Interviewer: The target is a gammaproteobacterial FMN-dependent NADH:quinone oxidoreductase: MKVLHISSSLFGENGNSSALAQHFLDSIKLAHPTADITVRDLAKQPVPHLDADTFKANITAAHERSEQQKQLAQLGDTLIEELLSTDVLVLSVPMYNFGIPSTLKAWIDQVARAGTTFKYTQNGPVGLVEGKKAYVLGARGGAYAGTPADTQTPFLKTFLGFIGITDVEFVFAEKLNMNADEAPNILAAAKHDIDQLLKA

The starting minibinder has 73 residues: SAFADRIKRIFRDKIKRVGKEQGISPAQIEKIIRIINNDPFLIQLLGRHANESQPETDKFLEKLIGQMLLYSQ

Where do they meet?

Designer: Binder helix 4 lies against a largely hydrophobic patch including target F55, F118 and F162. Helix 3 meets target K56 and I59, and helix 1 reaches target Y120 through Q122. All structures and outcomes here are computed, not measured.

Interviewer: With that as the baseline, what is your verdict on Q22N+F41T: help, hindrance or neither?

Designer: Neither, by prediction. Binder N22 still rests on target Y120 but loses the backbone hydrogen bond to target T121. T41 gives up phenylalanine's contact with target Q69 and hydrogen-bonds to target K56, which binder L42 now also leans on. Gains may offset losses, and the baseline stays.

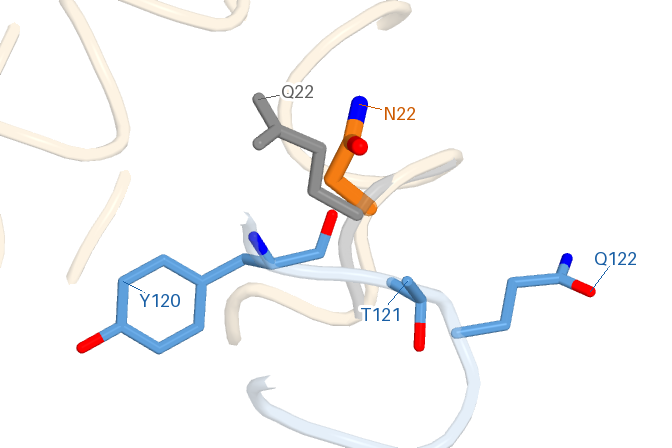
Q22N beside target Y120, T121 and Q122, with the old side chain gray, the new one orange and target residues blue. Each close-up shows one of several predicted models, with close polar atoms joined by dashes; the discussion ignores those that don't recur across predictions.

Interviewer: Does F41L+L45E push affinity up or down?

Designer: Down, in the prediction. In the baseline, F41 lies against target K56 and Q69, and L45 against target I59. The variant cannot be placed reliably, so I can only infer that a carboxylate suits that isoleucine poorly.

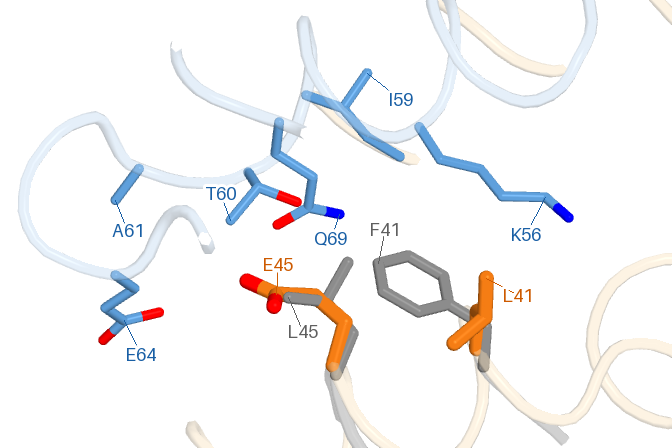
F41L+L45E with target K56, I59, E64 and Q69.

Interviewer: Would Q22T+L42T help or hurt the interaction?

Designer: It is predicted to hurt badly. Binder Q22 contacts target Y120 and T121, while L42 only grazes target K56 and I59. The new contacts are uncertain. Threonine branches close to the backbone and might unsettle either helix.

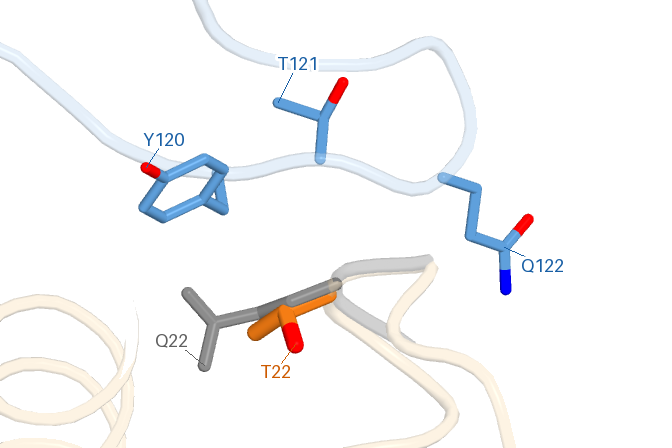
Q22T near target Y120, T121 and Q122.

Interviewer: Your verdict on L45M+L70M?

Designer: A predicted hindrance. Binder L45 covers target I59, and L70 sits against target F118 and F162. Methionine is also hydrophobic, so shape or flexibility may matter, but there is no dependable structure to tell.

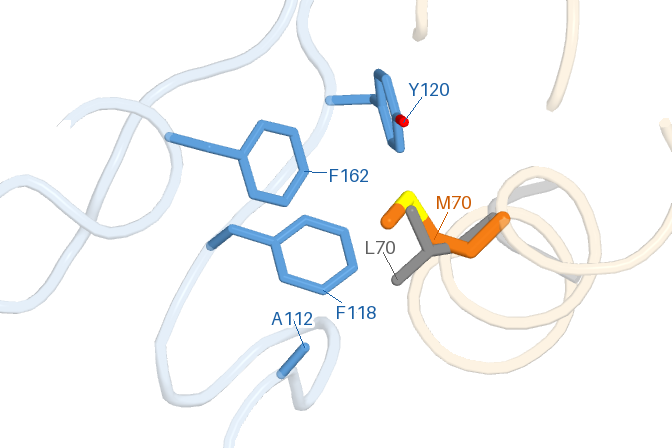
L70M among target A112, F118, Y120 and F162.

Interviewer: Which way does D39S+L45N move affinity?

Designer: Down, as modelled. Serine cannot keep binder D39's salt bridge to target K56, and asparagine offers target I59 less nonpolar surface than leucine. Either loss could matter, though the variant's placement is unclear.

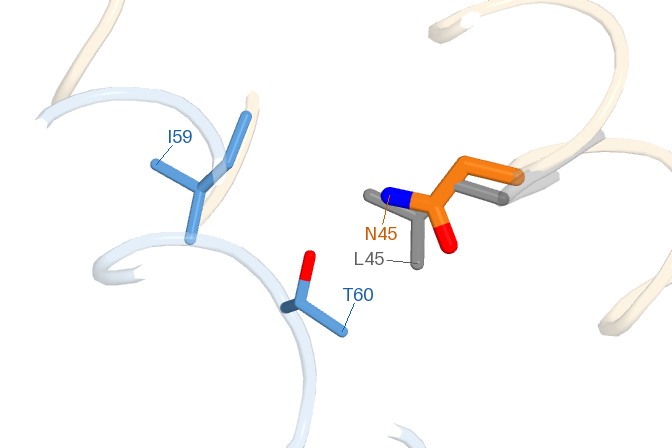
L45N beside target I59 and T60.

Interviewer: Would G23Q+L45Q help or hurt?

Designer: Hurt greatly, the prediction says, leaving no trustworthy arrangement. Binder G23 sits in a loop skimming target T121 and Q122, and that turn may need glycine's flexibility. L45Q also puts a polar amide where leucine meets target I59.

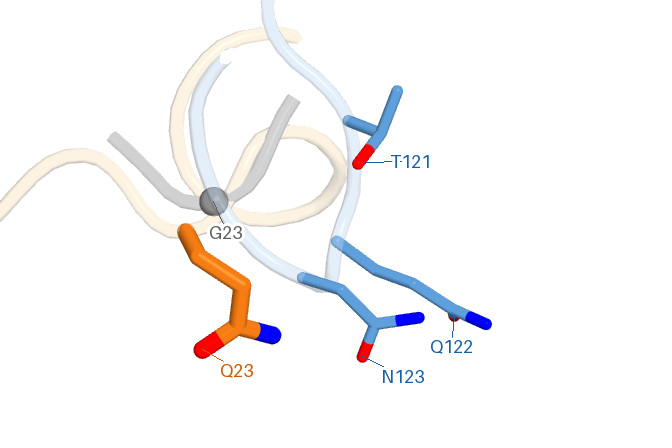
G23Q near target T121, Q122 and N123.

Interviewer: Is Q22T+F41H a help, a hindrance or neither?

Designer: A computed hindrance. Whether the binder keeps Q22's contact with target Y120, or F41's with target K56, is unresolved. Both designs containing Q22T fall behind, which casts suspicion on threonine without isolating it.

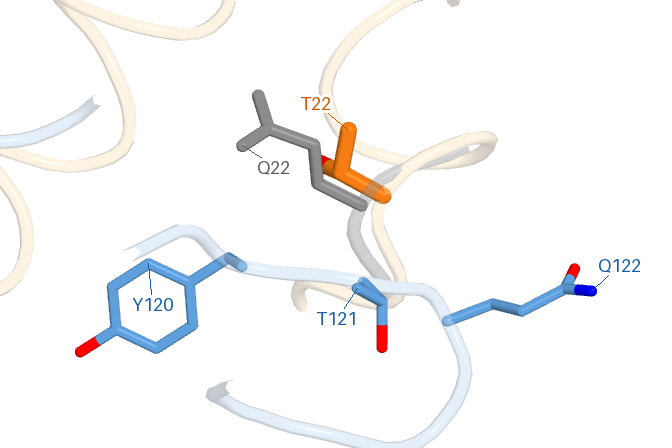
Q22T alongside target Y120, T121 and Q122.

Interviewer: Does L64F+Q67E send affinity up or down?

Designer: Far down, by prediction. Binder L64 only brushes target I59, but Q67 nestles among target F55, I59, R113 and A114 and hydrogen-bonds to the backbone of target A112 and A114. Glutamate lacks the amide's hydrogen donor, a plausible cause, though added bulk at 64 could contribute. No reliable structure settles it.

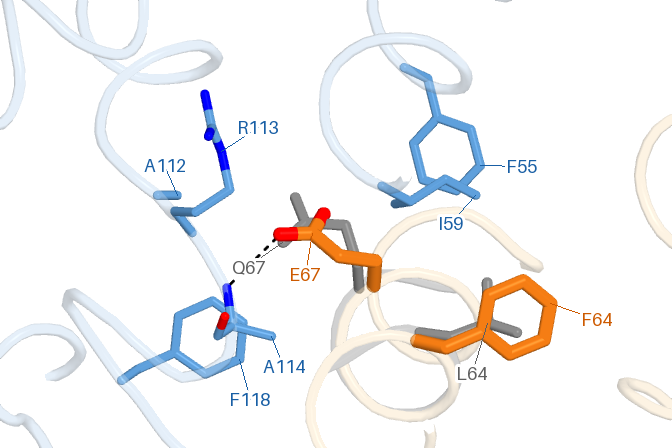
L64F+Q67E with target F55, I59, A112 and A114.

Interviewer: Would L45Y+Y71H help or hurt?

Designer: Neither, really, as modelled. Binder Y45 keeps the contact with target I59, adds target T60, and hydrogen-bonds to the backbone of target I59 and A61. Binder H49 gains a hydrogen bond to target E64. Meanwhile H71 still touches target L50 and F55 but loses tyrosine's packing and hydrogen bonds with target D109. The changes may cancel, and neither is kept.

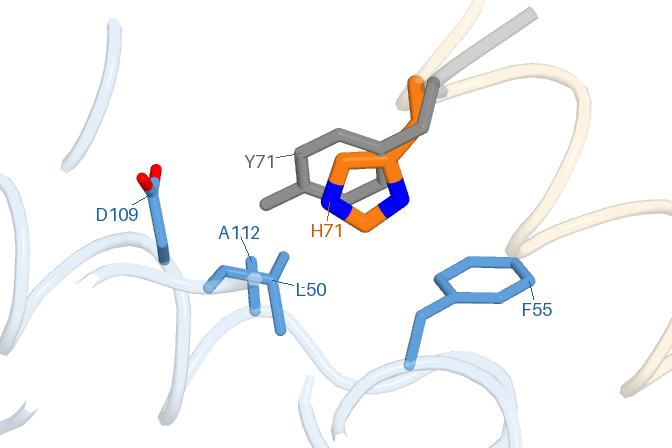
Y71H among target L50, F55, D109 and A112.

Interviewer: What is your verdict on K63D+G66E?

Designer: A large predicted hindrance. Binder K63 rests on target G115, and G66 lies just beside target A114, F118 and Y120. The new geometry is uncertain, but there may be no room for glutamate there, and reversing the charge at 63 could also cost.

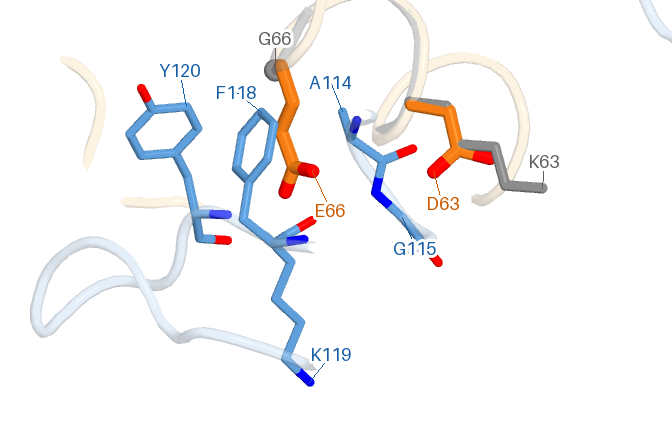
K63D+G66E laid onto the baseline's pose, near target A114, G115, F118 and Y120.

Interviewer: Does Q22M+M68V raise or lower affinity?

Designer: Neither, it seems from the prediction. Binder M22 preserves the packing against target Y120 and the hydrogen bond to target T121, which uses only backbone atoms. V68 meets target F55 as methionine does. The baseline is still the starting sequence.

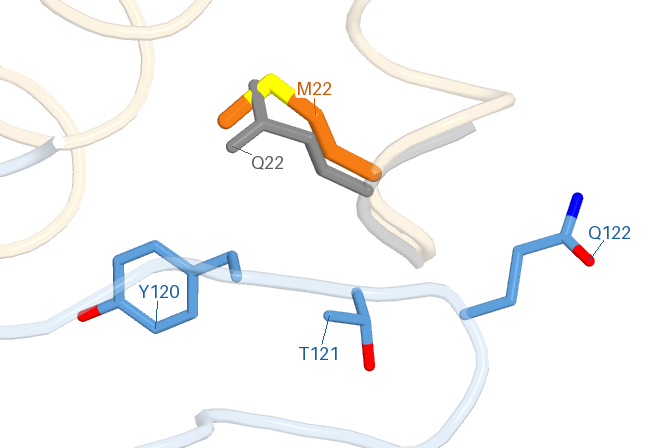
Q22M beside target Y120, T121 and Q122.

Interviewer: Would F41D+M68I help or hurt?

Designer: Help, by prediction, and this becomes the baseline. Where phenylalanine simply lies against target K56, binder D41 adds a salt bridge, despite the like charge of target D53 nearby. I68 stays on target F55, and binder L64 now settles against target I59. The charge pairing is an appealing explanation, but neither substitution is tested alone.

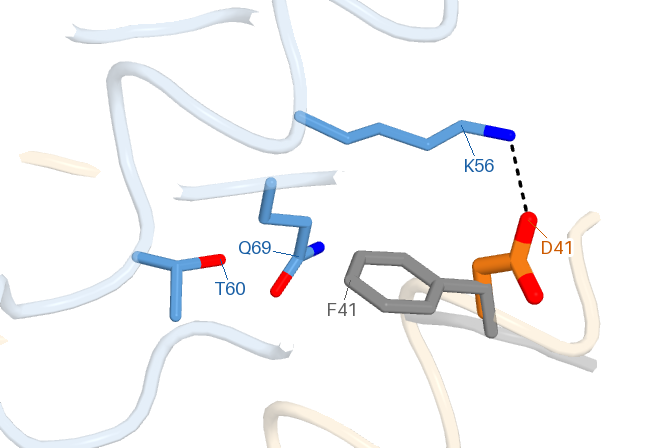
F41D with target K56, T60 and Q69.

Interviewer: Is K63S+L70W a help or a hindrance?

Designer: A severe hindrance, as computed, with no convincing placement. Serine shortens the side chain that reaches target G115, and tryptophan may be too large for leucine's spot against target F118 and F162.

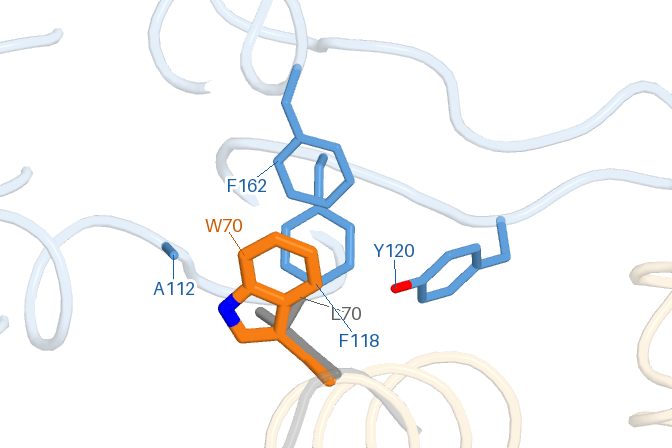
L70W laid onto the baseline's pose, among target A112, F118, Y120 and F162.

Interviewer: Does L45R+K63D push affinity up or down?

Designer: Sharply down, in the prediction. Baseline L45 touches target I59 and T60, and K63 touches target G115. Their replacements' contacts are unknown, but a charge beside that isoleucine may be unwelcome, and aspartate lacks lysine's reach.

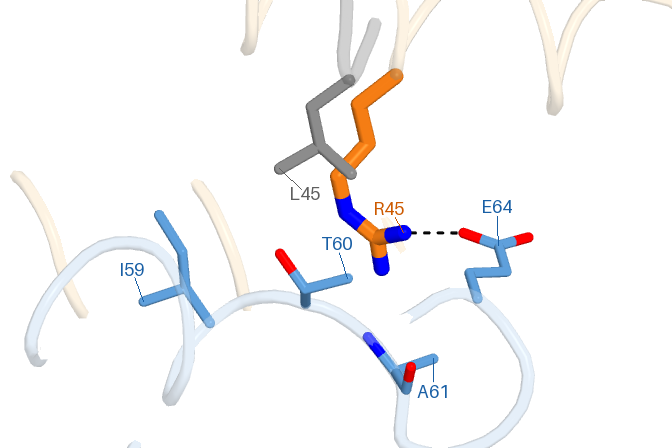
L45R near target I59, T60, A61 and E64.

Interviewer: Would Q67R+L69D help or hurt?

Designer: It is expected to hurt a great deal. Arginine may not fit where binder Q67 bonds to the backbone of target A112 and A114, and aspartate brings charge where L69 lies on target Y120. Both are inferences, since the binder's position is doubtful.

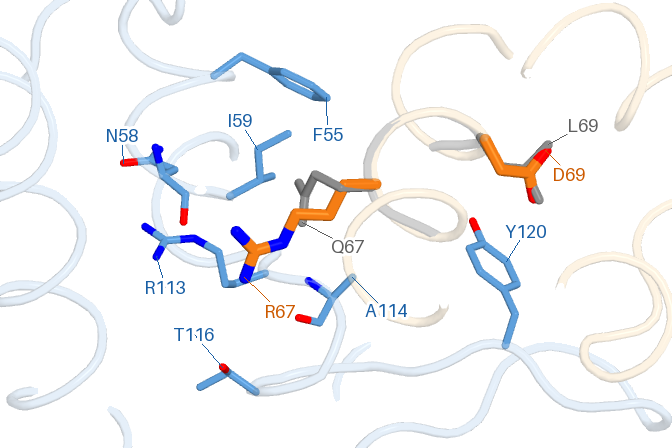
Q67R+L69D laid onto the baseline's pose, with target F55, I59, A114 and Y120.

Interviewer: Your verdict on H49Y+L69H?

Designer: A large predicted help, making it the baseline. Binder position 49 goes from grazing target E64 to grazing target A61, and H69 takes over leucine's contact with target Y120. Binder E21 regains a backbone hydrogen bond to target Q122. However, K63 leaves target G115, L64 leaves target I59, and Y71 loses its bond to the backbone of target D109. Histidine's ring may suit the target tyrosine, but the contacts do not explain so large a gain.

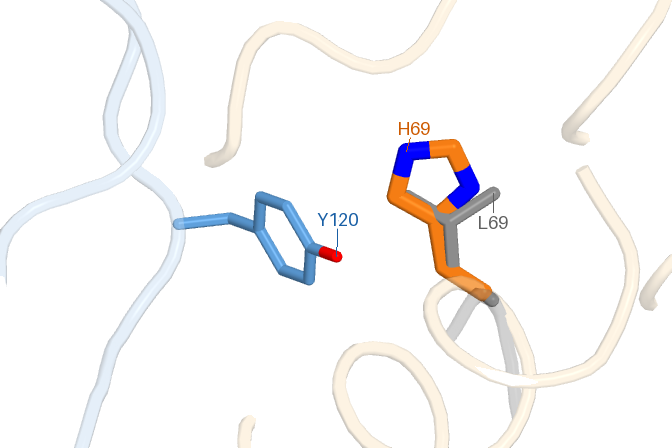
L69H beside target Y120.

Interviewer: Which design is best overall?

Designer: The one carrying F41D+H49Y+M68I+L69H, predicted to be far better than the start, with a confidently modelled interface: SAFADRIKRIFRDKIKRVGKEQGISPAQIEKIIRIINNDPDLIQLLGRYANESQPETDKFLEKLIGQIHLYSQ

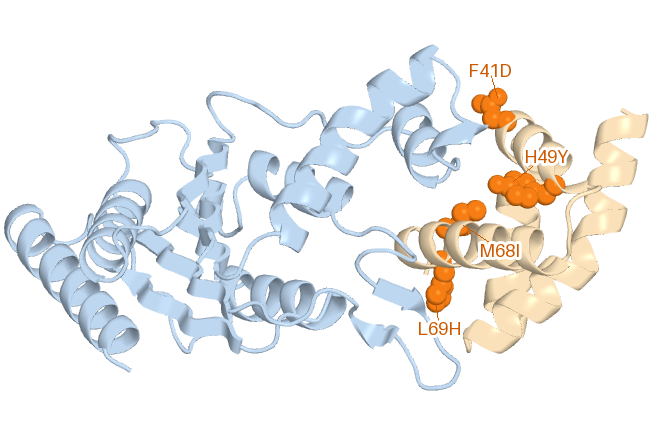
The whole final complex, target pale blue and binder pale orange, with side chains that differ from the start as orange spheres.

Interviewer: What does this target want from a binder?

Designer: On binder helix 4, the predictions favor glutamine at 67 for the backbone of target A112 and A114, leucine at 70 for target F118 and F162, and a hydrophobic residue at 68 for target F55. They favor a ring at 71, where tyrosine also bonds to target D109, and histidine at 69 against target Y120, together with binder Y49.

Elsewhere they favor aspartates at binder 39 and 41 around target K56, and leucine, or perhaps tyrosine, at 45 over target I59. Binder 22 can meet target Y120 with glutamine, asparagine or methionine.

Because substitutions come in pairs, the cautions are tentative. The predictions lean against threonine at binder 22, charges at 45 or 67, short replacements for K63, methionine or tryptophan at 70, and long side chains in place of G23 or G66.